How does a small protein grip a site made mostly of helices, where oily side chains lie among polar and charged ones? It has to cover the oily groups closely while leaving the polar ones with hydrogen-bond partners or water. Here the target is the ribonuclease VapC from Nitrospirillum amazonense, and the binder is a nanobody.

Target sequence: MLTARRLYVDANIIIYFFKAGGVLQQKAIEAFSYAQANRIPLITSELTVAECLFGPHKAGNQALVEGYRQLFHELGIFQLVPIKLQTIEAAARLGAHHQIKLMDALHVATAIEAGCDSLLTNDLKIRAGVDVQIIQFSGL

Starting nanobody: QVQLQESGGGLVQAGGSLRLSCAVSGIIFSKSLMYWYRQAPGKQRELVAIIFPGGLEIYADSAKGRFTISRDNTKNTVYLQMDNLKPEDTAVYYCNAQGRAVQYWGQGTQVTVSS

Every structure and outcome here is a computer prediction, with no measurement of binding behind it. Numbering runs sequentially along each chain, without an antibody scheme. Each variant changes one nanobody residue and is compared with the template, the highest-ranking design up to that point.

## Tryptophan at 52

The binder's F52, in the CDR2 loop, rests against target F17, F18, G67 and L75. What does the larger ring of F52W do here?

The variant ranks lower, and the template stays. Tryptophan keeps F17, F18 and L75 but trades G67 for L71, suggesting that the extra bulk seats the ring less comfortably.

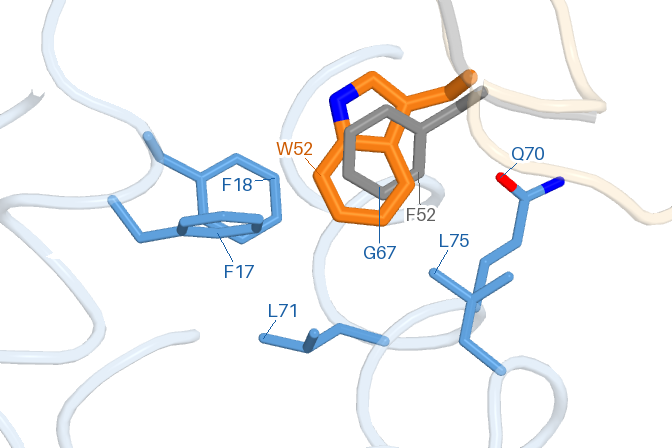
F52W beside target F17, F18, G67, L71 and L75, with the old side chain gray, the new one orange and target residues blue. Each close-up shows one of several predicted models, with close polar atoms joined by dashes; some don't hold up in repeat predictions, and the text doesn't count them.

## Valine at 56

Also in CDR2, L56 touches the target's F18 and A63. How does the shorter L56V fare?

It ranks lower, so leucine remains. Valine meets G67 in place of both former partners, probably lacking the reach to cover F18.

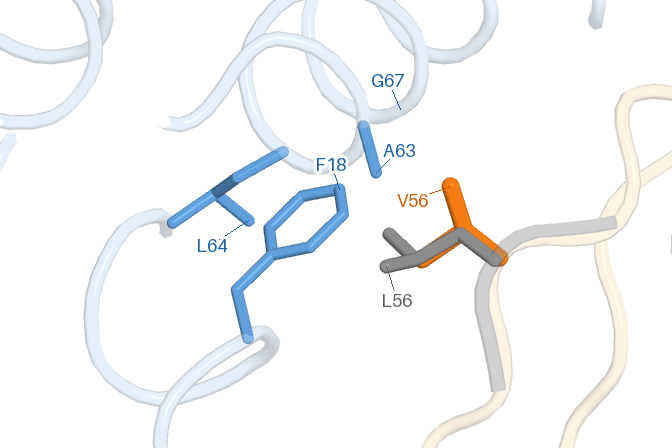
L56V with target F18, A63, L64 and G67.

## Isoleucine at 52

F52I puts a branched aliphatic group where the ring meets target F17, F18, G67 and L75. Is one oily side chain as good as another?

This variant ranks far lower and is dropped. The prediction cannot place the binder reliably, so there are no new contacts to interpret, but a flat ring may matter beside the target's phenylalanines.

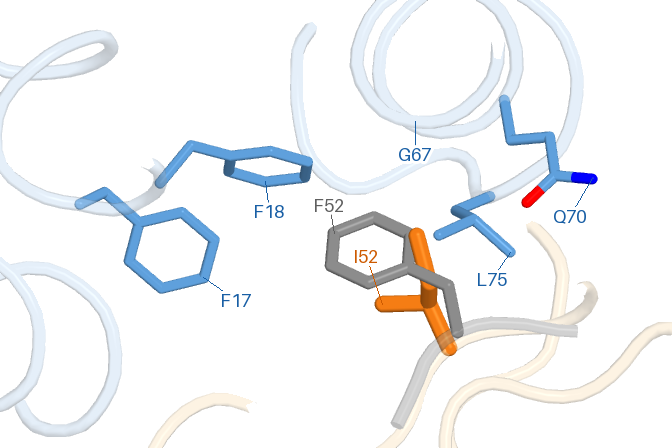
F52I near target F17, F18, G67 and L75.

## Lysine at 101

A101, in CDR3, only grazes the target's Q36. What follows when A101K puts a long, charged side chain there?

The design ranks higher and becomes the template. Lysine also just brushes Q36, so the contacts do not explain the gain.

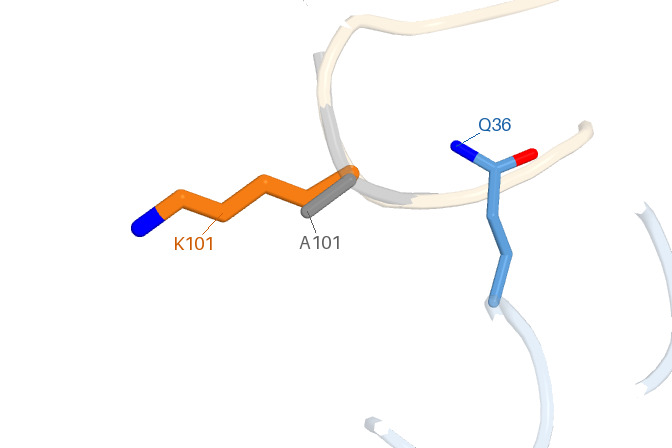
A101K next to target Q36.

## Valine at 33

In CDR1, L33 lies against the target's L75. Does L33V, one carbon smaller, make a difference?

The ranking falls far lower, and leucine is kept. No dependable binding arrangement emerges; perhaps valine is too short to fill the space beside L75.

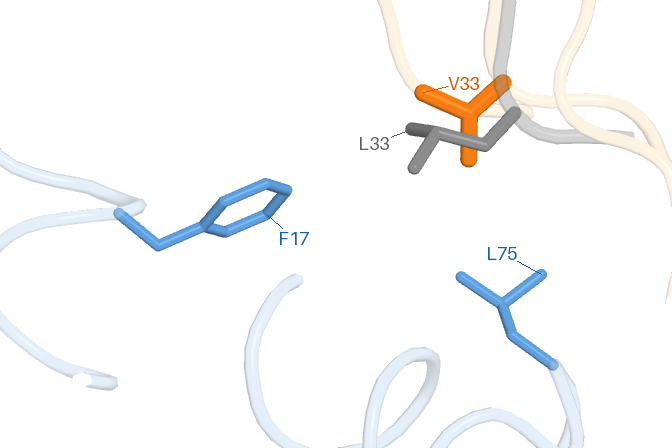
L33V with target F17 and L75.

## Serine at 53

P53 in CDR2 leans on target Q70 and L75. What happens when P53S exchanges its rigid ring for a small hydroxyl side chain?

The variant ranks far higher and is the new template. S53 hydrogen-bonds to Q70 through both backbone and side chain. Its surroundings adjust too: the binder's K31 backbone bonds to Q70, L33 gains Q70, and Q98 gains L75, while F52 loses L75. Proline has no backbone NH and restricts the loop, so replacing it plausibly lets the binder settle around Q70.

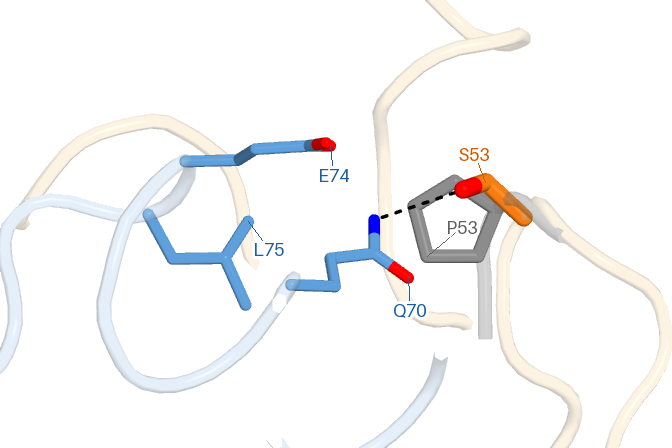
P53S with target Q70, E74 and L75.

## Arginine at 98

Q98 in CDR3 hydrogen-bonds to target Q36 and touches L75 and I77. How does the longer, positive side chain of Q98R compare?

It ranks far lower, leaving the template unchanged. The binder's placement becomes uncertain. Arginine may be too long, or its charge poorly suited to the oily L75 and I77.

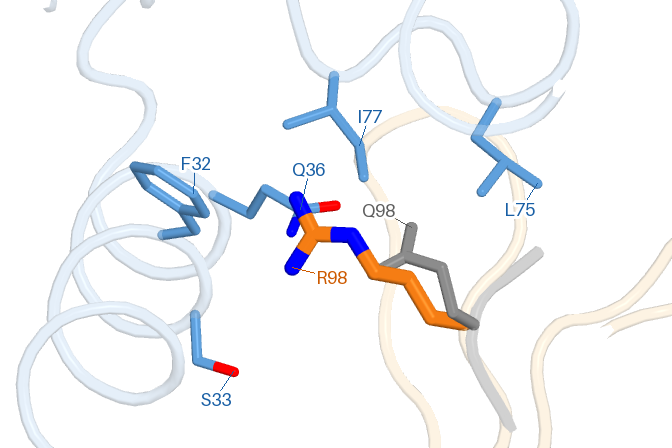
Q98R laid onto the template's pose, near target Q36, L75 and I77.

## Valine at 33, with S53

L33 now touches target Q70 as well as L75. What does L33V do in this setting?

Again it ranks far lower and is set aside. This time the complex is interpretable: valine keeps L75 but misses Q70, consistent with too short a reach.

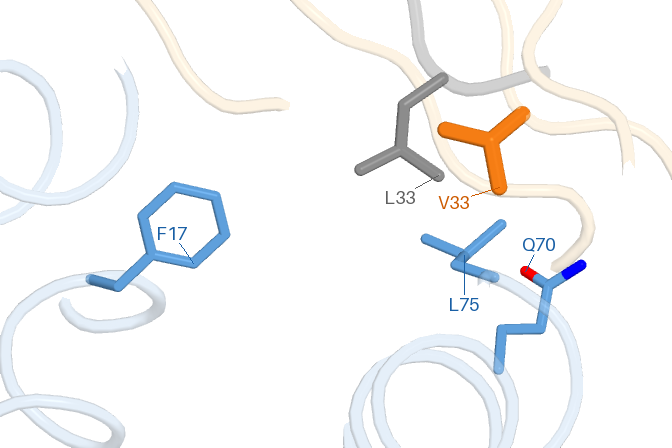
L33V beside target F17, Q70 and L75.

## Valine at 56, with S53

In the current template, L56 meets target F18, A63 and L64. Does this arrangement accommodate L56V?

The variant ranks far lower, and L56 stays. Valine retains only A63; elsewhere, the binder's L33 loses Q70 and its Q103 loses target S33. Both valine variants at 56 give up F18, which points to covering that ring as leucine's likely job.

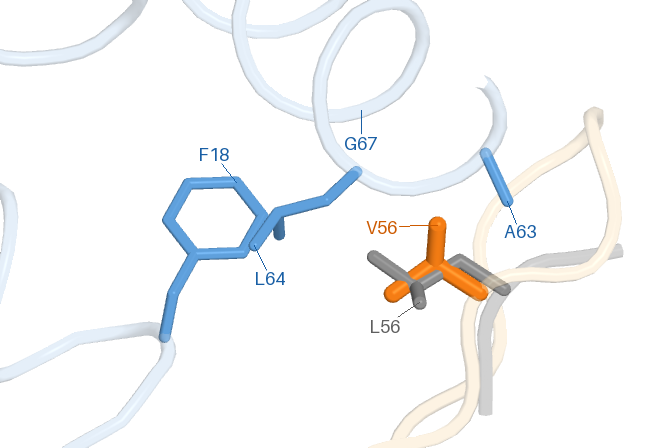
L56V among target F18, A63, L64 and G67.

## Glutamine at 53

S53 bonds to target Q70 with its backbone and its hydroxyl. What does a longer polar group, S53Q, bring?

The ranking is about level, so serine is retained. Glutamine keeps the backbone bond, while the side-chain bond and L33's contact with Q70 disappear. Serine's hydroxyl therefore seems dispensable.

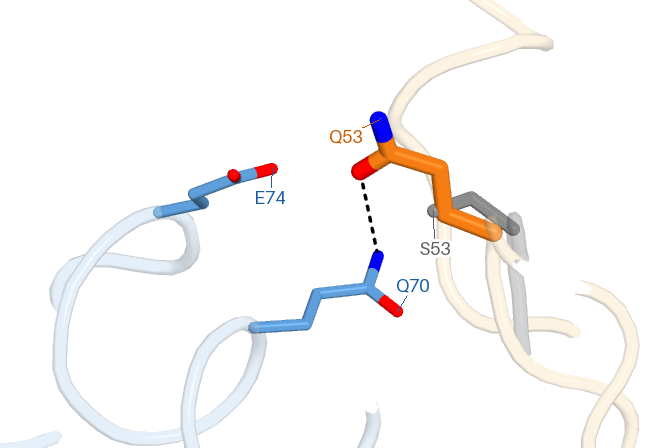
S53Q with target Q70 and E74.

## Serine at 33

L33S places a small polar group where leucine meets target Q70 and L75. Can it serve beside this mixed pair?

It ranks far lower and is not carried forward. No trustworthy complex is predicted. Serine could in principle bond to Q70, but it probably leaves L75 uncovered.

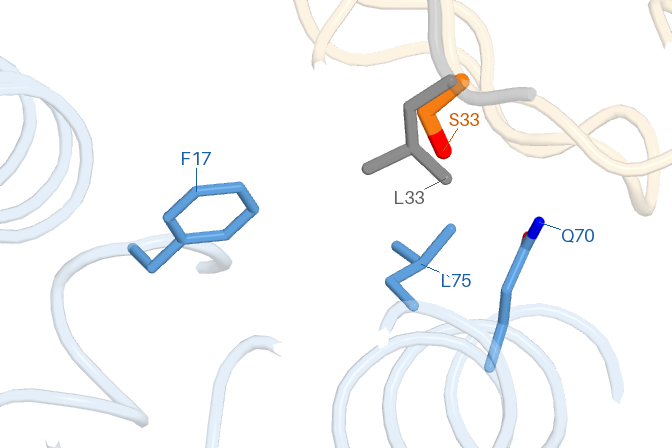
L33S laid onto the template's pose, with target F17, Q70 and L75.

## Tyrosine at 33

L33Y offers target Q70 and L75 an aromatic ring and a hydroxyl in place of leucine. How does added size play out?

The result ranks far lower, and the template stands. The binder's position is again unresolved. Crowding is a likely cause, so shape appears to matter as well as reach.

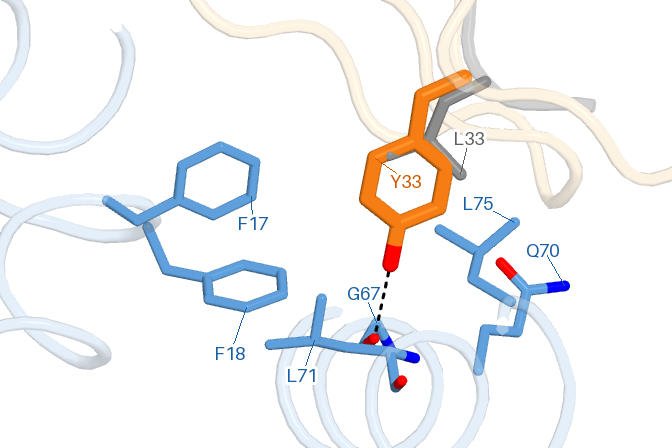
L33Y among target F17, F18, G67, Q70, L71 and L75.

## Threonine at 53

S53T adds a methyl group to the serine that bonds to target Q70. Does the branch matter?

The ranking hardly moves, and S53 remains. Threonine's side chain bonds to Q70 and nestles against it, without the backbone bond. Serine, glutamine and threonine all rank alike, so what likely counts is shedding proline and bonding to Q70 in some way.

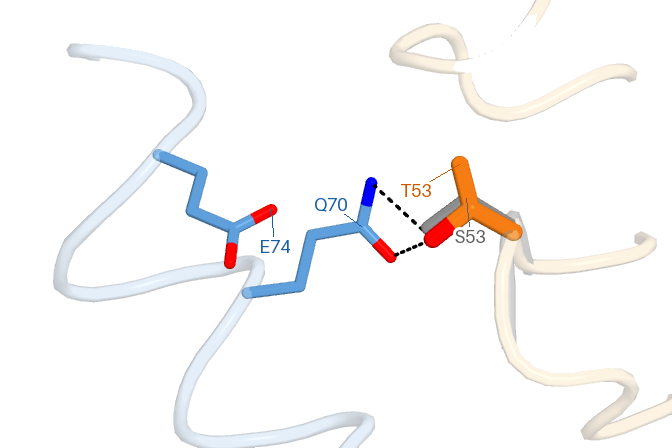
S53T beside target Q70 and E74.

## Aspartate at 33

L33D roughly preserves the branched outline that meets target Q70 and L75, but adds a negative charge. Is outline enough?

This design ranks far lower and is discarded. It yields no reliable placement, plausibly because burying a carboxylate beside L75 costs too much lost hydration.

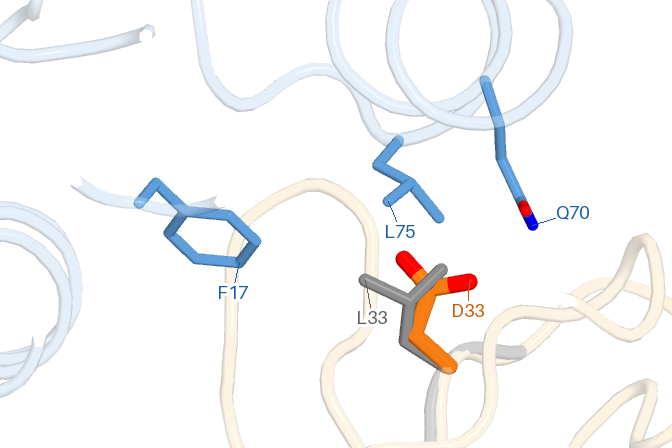
L33D laid onto the template's pose, near target F17, Q70 and L75.

## Leucine at 52

F52 now contacts target F17, F18 and G67. How does the flexible, nonaromatic side chain of F52L compare?

The variant ranks far lower, so phenylalanine stays. Leucine keeps F18 and G67, but both it and the binder's I50 are out of touch with F17. The smaller group apparently covers too little of the aromatic patch.

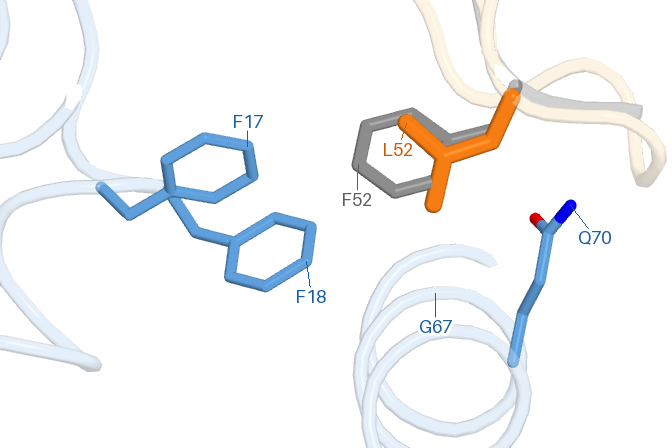
F52L with target F17, F18, G67 and Q70.

## Isoleucine at 52, with S53

F52I replaces the same ring against target F17, F18 and G67, now with serine next door. What does the altered loop make of it?

It ranks far lower, and the template holds. Isoleucine touches only F18. The binder's L33 gains F17 but loses Q70, and I50 loses F17. Taken with leucine and tryptophan, this suggests a space that suits phenylalanine in both size and flatness.

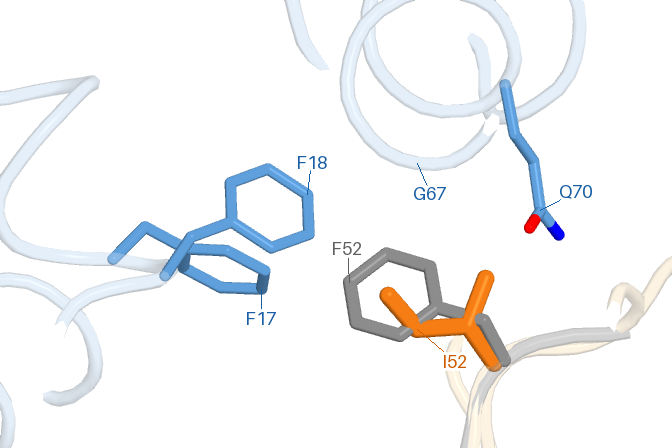
F52I near target F17, F18, G67 and Q70.

## What the target asks for

The best design carries A101K and P53S. It ranks far higher than the start, and its interface is predicted with confidence.

Final nanobody: QVQLQESGGGLVQAGGSLRLSCAVSGIIFSKSLMYWYRQAPGKQRELVAIIFSGGLEIYADSAKGRFTISRDNTKNTVYLQMDNLKPEDTAVYYCNAQGRKVQYWGQGTQVTVSS

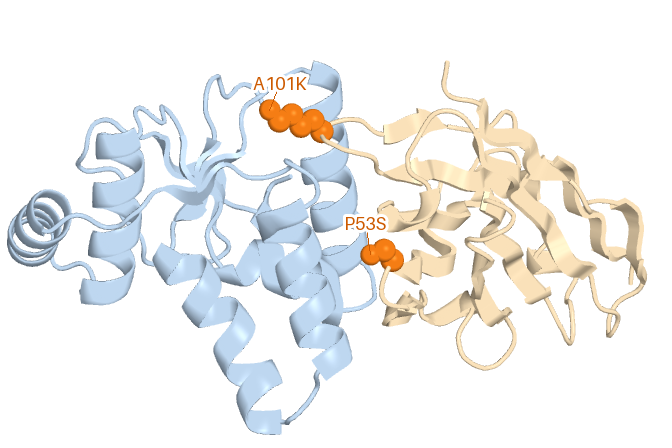
The whole final complex, with the target pale blue, the binder pale orange and the side chains that differ from the start as orange spheres.

The predictions favor a closely fitted oily core: phenylalanine at binder position 52 against target F17, F18 and G67, leucine at 56 over F18, A63 and L64, and leucine at 33 against Q70 and L75. The binder's L47, I50 and I58 add contacts with I29, F17 and F18 respectively, though no variant tests them.

Around that core, they favor neutral hydrogen-bonding groups: serine, threonine or glutamine at 53 for target Q70, and glutamine at 98 for Q36. Lysine is preferred to alanine at 101 for unclear reasons; in the final model it touches target G76 and bonds backbone to backbone with L75, while the binder's Q103 bonds to target S33.

The choices to avoid, by these predictions, are proline at 53, arginine at 98, valine at 56, a larger ring or an aliphatic group at 52, and shorter, bulkier or polar substitutes at 33.